# Nanobody substitutions against a Sporolactobacillus DUF4258 protein

Target, a DUF4258 domain-containing protein from Sporolactobacillus: MCNFNKDDFVEFMQQGFGIIIDRSLVGEESIILYKDELDDKLISKQQKSKLPDRIIVHIFSYNEKSEWLAGILCDENTNVPLVLICIKDGNQIVEKPISP

Starting nanobody, numbered sequentially along the chain: QVQLVESGGGLVQAGGSLRLSCAASGRTISSFHMGWFRQAPGKEREIVGAISRDDTDTYYADSVRGRVTISRDYAQNTVYLQMNSLKPEDTAVYYCAAIISFFSKPSLDEGRYNYWGQGTQVTVSS

Backbone model:
């Protein structure tokens, strides 16, 4: 399980965008992907090249006034979060490495 | 929970048209790469067409190219398959399916589709 929980998501949204999150409205899901299965429109080649072959994508959704998605790309074996991708209304607005 | 429900199947004469609907619930269709598949009796299930979540990539199988169109109605959260110039060979159970991970690339591989409808029968008589 990815080491980036709902509290981390709430903090990210509050600190990054000043949004107060209603935790009862936060959706949460995970999928496992090979990195070649990631949408190339959502991640830079530089960040993608650093990923392990298989990853967990841990996804938070929050739909108040805007549609928010945060995808945390995590090492499947260690559960370490590697990259955070934030999408607002279908547009990527953040691509942030978490572990240098 | 995401659910997909097909409708609009039925009996139609060759040369006719039908519009299939795939009503989605649980999540907006703007998050889905969508595919339409069909399975004729005694045959393997095959892709009919696919459309990416942002509508920028479309695919139609050669057997239906020029005769089908996939479209979306965001207000009704529904995806359509318009089929024209129907042939007896188009007789099959038709399924809609979705790849709902926003982070996945689109695919024509049915094994990548996470959610499936129950299917709707289309029968084309000569």

Nothing here has been measured; all structures and effects on binding are a model's predictions.

## The CDR3 tip and the surrounding charges

The first design models S30→D/F102→Y, which appears to leave binding about unchanged. In CDR1, D30 puts a negative charge near target E67, which serine only grazes. In CDR3, Y102 keeps the phenylalanine's packing on target L69 and I87 but loses L42 and G90. The starting sequence remains the parent, the best design so far.

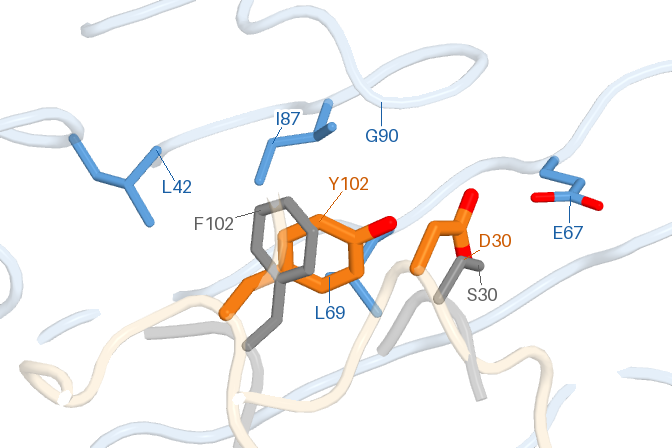
S30→D and F102→Y near target L42, E67, L69, I87 and G90, with old side chains gray, new ones orange and target residues blue. In every panel, a dashed line is a polar contact in that particular model; the text follows the consensus of the predictions, so the two can differ.

R27→H/R112→Y lowers predicted affinity, and the model cannot place this design reliably. In the parent, R27 in CDR1 and R112 in CDR3 form salt bridges with target E29 and E37. Removing both positive charges probably weakens the match to these acids.

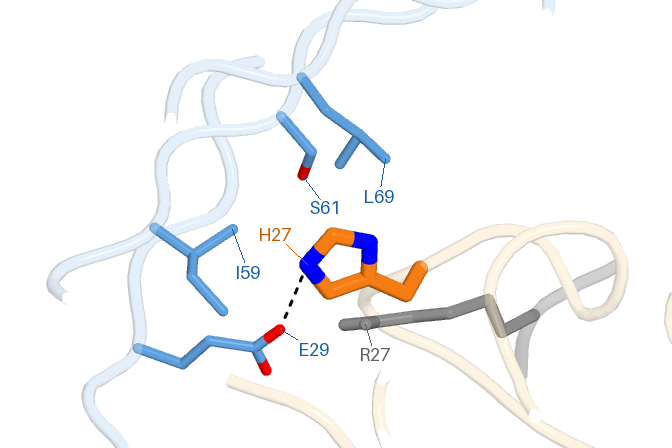
R27→H with target E29, I59, S61 and L69.

The R27→K/D57→Y/F103→Y mutant should bind about as well as the parent. K27 loses the salt bridge to target E29, and Y57 in CDR2 has no lasting contact. The pose shifts: Y103 leaves the phenylalanine's hydrophobic pocket, lined by target L42, V57, I59, G71, I85 and I87. It instead packs on target I31, L33 and E37 and hydrogen-bonds to the I32 backbone, which may compensate.

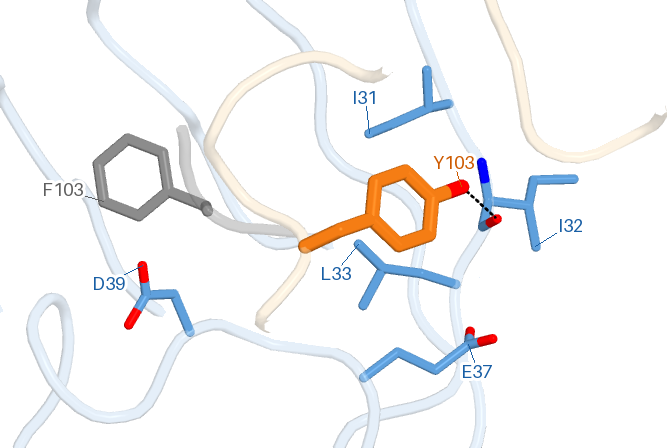
F103→Y with target I31, I32, L33, E37 and D39, the parent laid onto the new pose.

Modeled together, D54→L/F102→H/F103→E appear to impair binding severely, leaving no dependable pose. L54 cannot keep the CDR2 salt bridge to target K41, and two hydrophobic CDR3 rings become polar. A carboxylate in the pocket is a likely cost, though the substitutions are not separated.

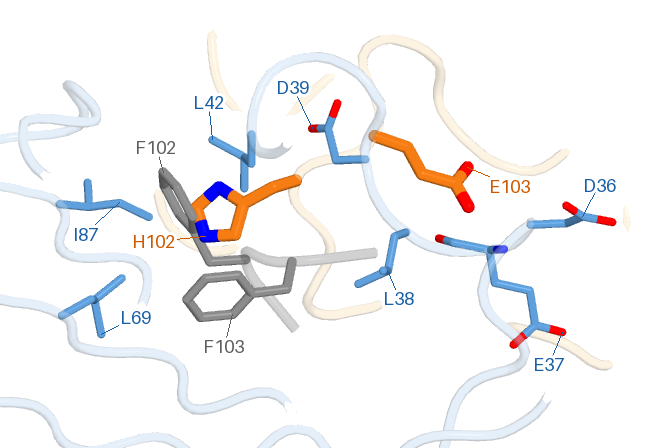
F102→H and F103→E laid onto the parent's pose, with target D36, E37, L38, D39, L42, L69 and I87.

With D54→H/S104→T, predicted affinity falls and the pose is uncertain. The acid that pairs with target K41 is again gone. Threonine also adds a branch where CDR3's S104 skims target I31, L33, E37 and D39, so either substitution could be responsible.

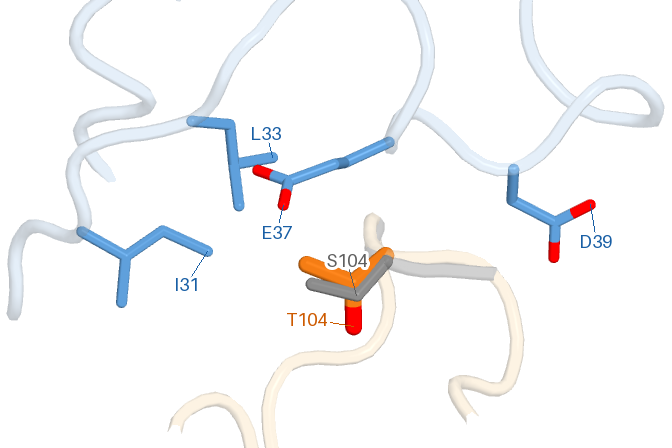
S104→T with target I31, L33, E37 and D39.

F103→Y alone should bind much as the parent does. The pose again shifts, moving the ring from the pocket onto target I31, L33 and E37. Binder F102 takes over the backbone hydrogen bond to target D39 but loses its packing on L69 and G90, an apparently even trade.

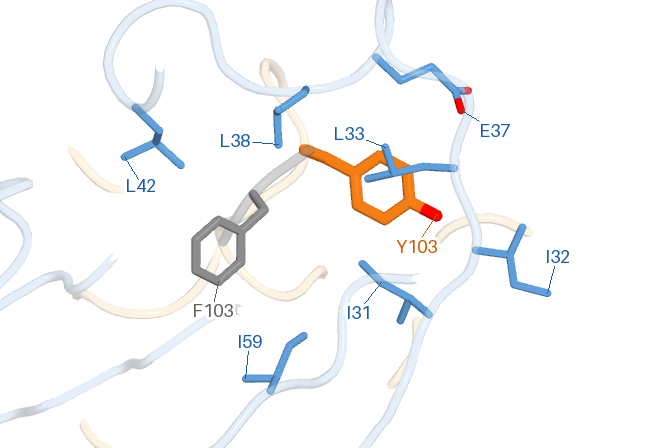
F103→Y with target I31, I32, L33, E37, L38, L42 and I59.

The model suggests that R53→F/F102→K/F103→W impairs binding, and it finds no trustworthy pose. The design removes the salt bridge from CDR2's R53 to target D39, puts a charge at a position facing hydrophobic residues and enlarges the pocket ring. Any of these could hurt.

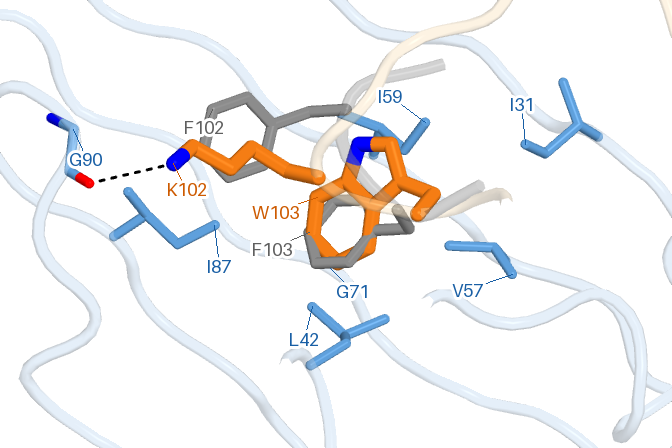
F102→K and F103→W with target I31, L42, V57, I59, G71, I87 and G90.

I100→K/F102→A raises predicted affinity. In CDR3, I100 only brushes target E29, whereas K100 packs on target I31 and hydrogen-bonds to the I32 backbone, as suits a long chain with a donor at its tip. A102 gives up the ring's packing, so that ring seems dispensable here. The pair is carried forward as the new parent.

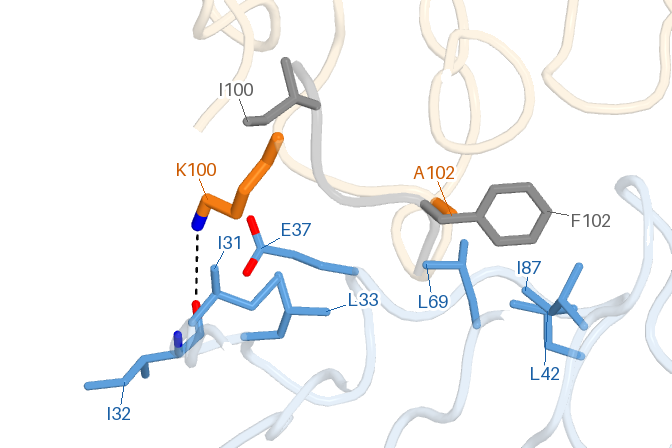
I100→K and F102→A with target I31, I32, L33, E37, L42, L69 and I87.

## The hydrophobic pocket and its rim

The D54→Y/F103→I/S104→A mutant should bind less tightly than the parent. Y54 trades the salt bridge with target K41 for packing on it and a hydrogen bond to target D39, while binder R53 loses its own bridge to D39. I103 fills less of the pocket, missing target I59, G71 and I87. A104 stays in light contact, so the other two substitutions are the likelier causes.

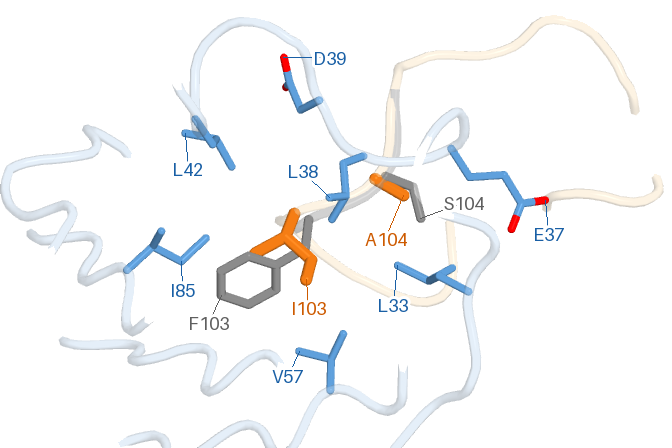
F103→I and S104→A with target L33, E37, L38, D39, L42, V57 and I85.

In the model, S30→D/F103→L appears to impair binding greatly, and no reliable pose emerges. In this parent S30 hydrogen-bonds to target E67, which aspartate would tend to repel, and leucine may underfill the pocket. D30 was tolerated earlier, so position 103 is suspect, but the background differs.

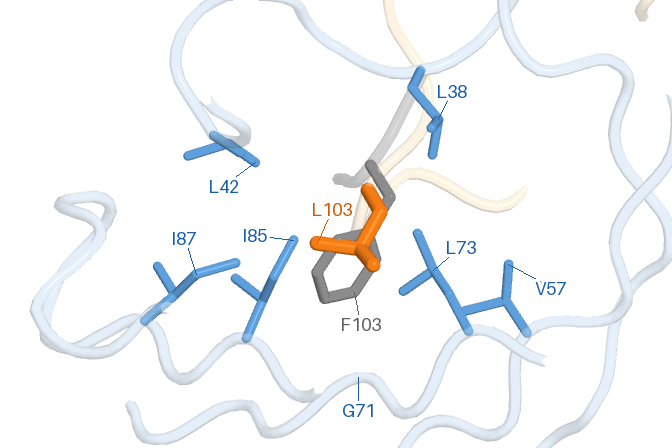
F103→L with target L38, L42, V57, G71, L73, I85 and I87.

S31→T/F103→W lowers computed affinity. T31 in CDR1 gains packing on target L69, and W103 keeps the pocket contacts and adds target A70. However, binder K100 loses its hold on target I31 and I32, perhaps because the larger ring displaces the loop.

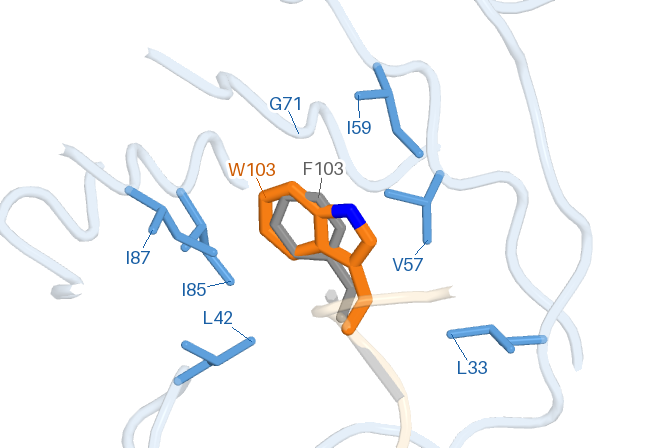
F103→W with target L33, L42, V57, I59, G71, I85 and I87.

The R27→Y/S101→T/S104→G mutant is expected to bind more weakly than the parent. T101 in CDR3 packs on target I31 and L33, which serine only brushes, but Y27 loses the salt bridge to target E29 and K100 loses its bond to the target I32 backbone. Glycine may also loosen the loop.

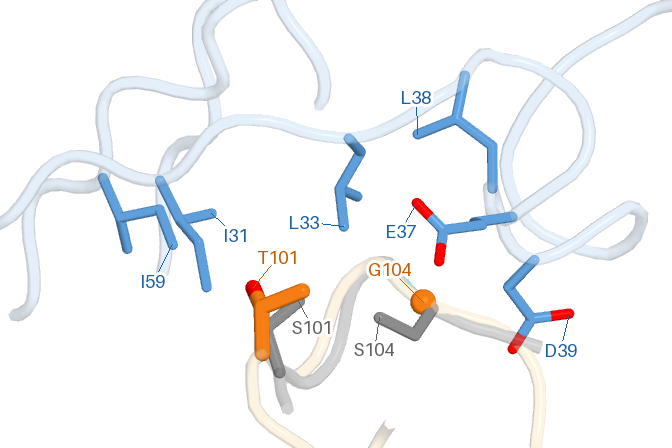
S101→T and S104→G with target I31, L33, E37, L38, D39 and I59.

R27→L/D57→R appears to leave modeled binding largely unaffected. L27 gives up the bridge to target E29. R57 forms one with target D39, though beside the like charge of K41. Binder K100 gains a bridge to target E37 while K105 loses one to D40. These exchanges seem to cancel, and the parent is kept.

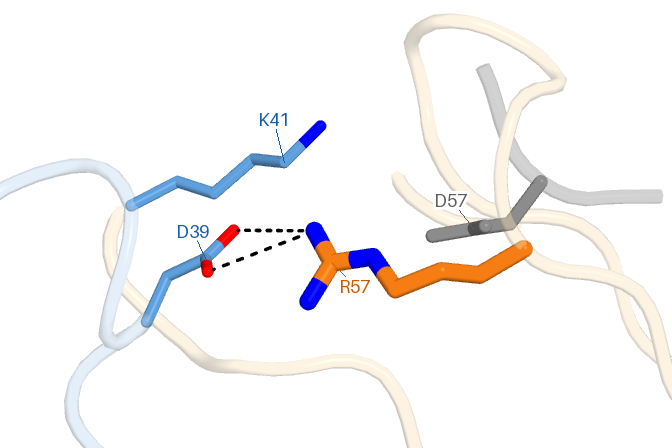
D57→R with target D39 and K41.

F103→Y, now on the K100/A102 parent, raises predicted affinity. This time the ring stays in the pocket, adds packing on target L69 and L73, and hydrogen-bonds to the backbone of target G71 and I85. Those partners plausibly offset the cost of burying a hydroxyl. Since the same substitution was neutral earlier, its benefit seems to depend on K100, A102 or both. This design becomes the parent.

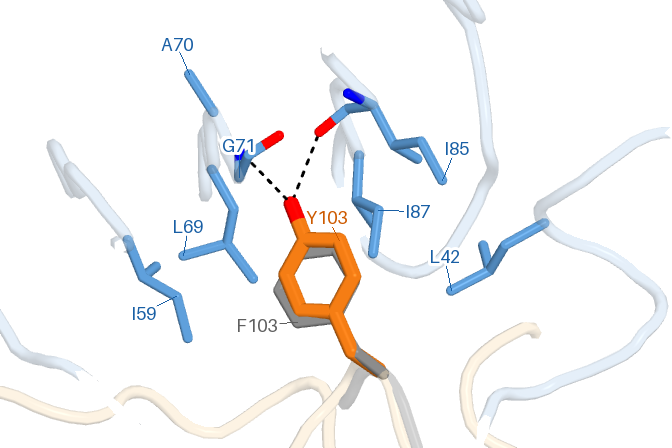
F103→Y with target L42, I59, L69, A70, G71, I85 and I87.

## CDR2, CDR1 and the flanks of CDR3

The R53→Y mutant should bind far less tightly than the parent. R53 forms a salt bridge with target D39, packs on L42, I87 and G90, and hydrogen-bonds to the G90 backbone. Y53 keeps no stable contact, and the pose shifts. Arginine's charge and reach both seem to matter here.

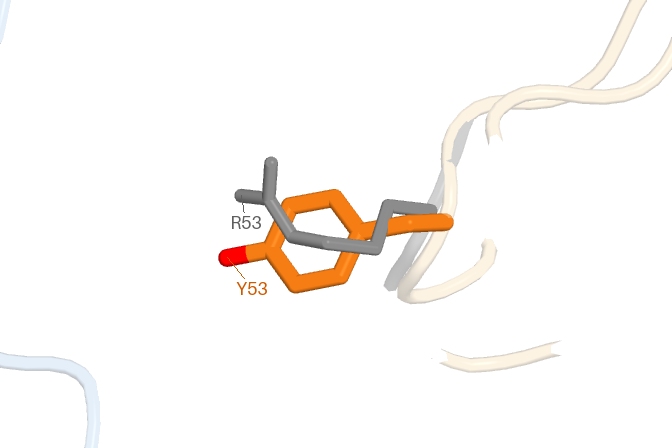
R53→Y, with the parent laid onto the new pose and no target residue near enough to draw.

Modeling S30→I/T56→Q/S104→A suggests enhanced binding. I30 keeps the backbone hydrogen bond to target E67 and adds packing against it. Q56 in CDR2 loses the threonine's hydrogen bond to target K41, and A104 touches the target as lightly as serine does. Binder K100 regains packing on target I31 but loses its bond to I32. The added packing may explain the gain, and all three substitutions are carried forward.

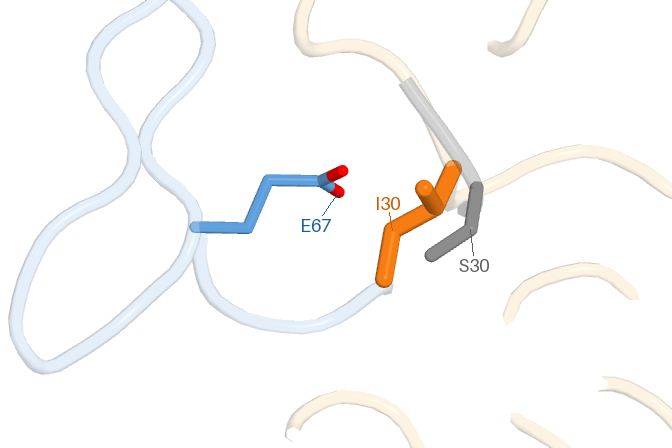
S30→I with target E67.

A102→P/P106→F increases predicted affinity. P102 packs on target L69, which alanine barely reaches, and may stiffen the CDR3 tip. F106 makes no lasting contact, so contacts do not explain any part it plays. Binder T28 gains a backbone hydrogen bond to target N63, while S31 and H33 lose bonds to target G90 and D39. This design is the new parent.

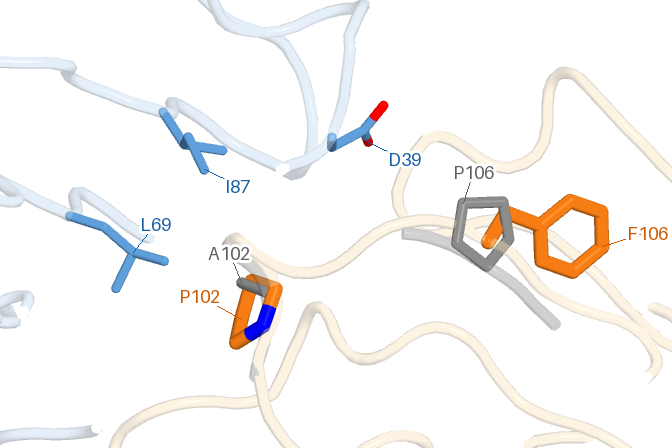
A102→P and P106→F with target D39, L69 and I87.

The I30→V/L108→I mutant should bind about as the parent does. V30 keeps the backbone bond to target E67 but not the packing, suggesting that this packing matters little. CDR3 position 108 has no persistent contact with either side chain. The parent stands.

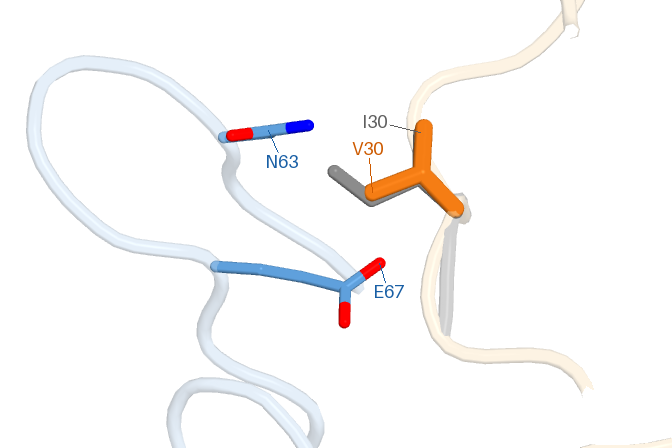
I30→V with target N63 and E67.

## What the target favors

The best design carries S30→I/T56→Q/I100→K/F102→P/F103→Y/S104→A/P106→F. It has a confidently modeled interface and is predicted to bind far better than the starting nanobody.

Its sequence: QVQLVESGGGLVQAGGSLRLSCAASGRTIISFHMGWFRQAPGKEREIVGAISRDDQDTYYADSVRGRVTISRDYAQNTVYLQMNSLKPEDTAVYYCAAIKSPYAKFSLDEGRYNYWGQGTQVTVSS

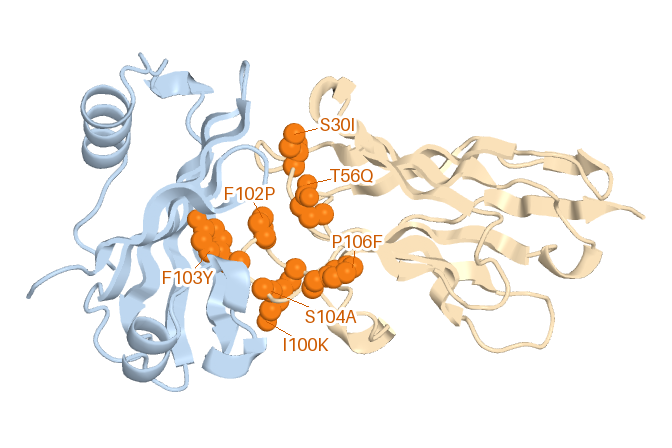
The whole final complex, with the target pale blue, the binder pale orange and side chains that differ from the start as orange spheres.

The predictions favor an aromatic ring at binder position 103, seated in the pocket of target L42, V57, I59, I85 and I87. Tyrosine does best when it can reach the G71 and I85 backbone, as it does with K100 and a compact residue at 102. Designs with aliphatic, acidic or tryptophan side chains at 103 all fare worse, although each carries other substitutions.

Around the pocket, the model favors complementary charges. Binder R53 against target D39 has the clearest support. Binder D54 pairs with target K41, and every design replacing it falls behind. Binder K100 and R112 meet target E37, and K105, never varied, meets D40. The bridge from binder R27 to target E29 looks more negotiable, while CDR1 also holds target N63 and E67 through backbone hydrogen bonds.

On these predictions, avoid stripping the charges from CDR2 positions 53 and 54, underfilling or overfilling the pocket, and assuming that a substitution behaves alike in every parent.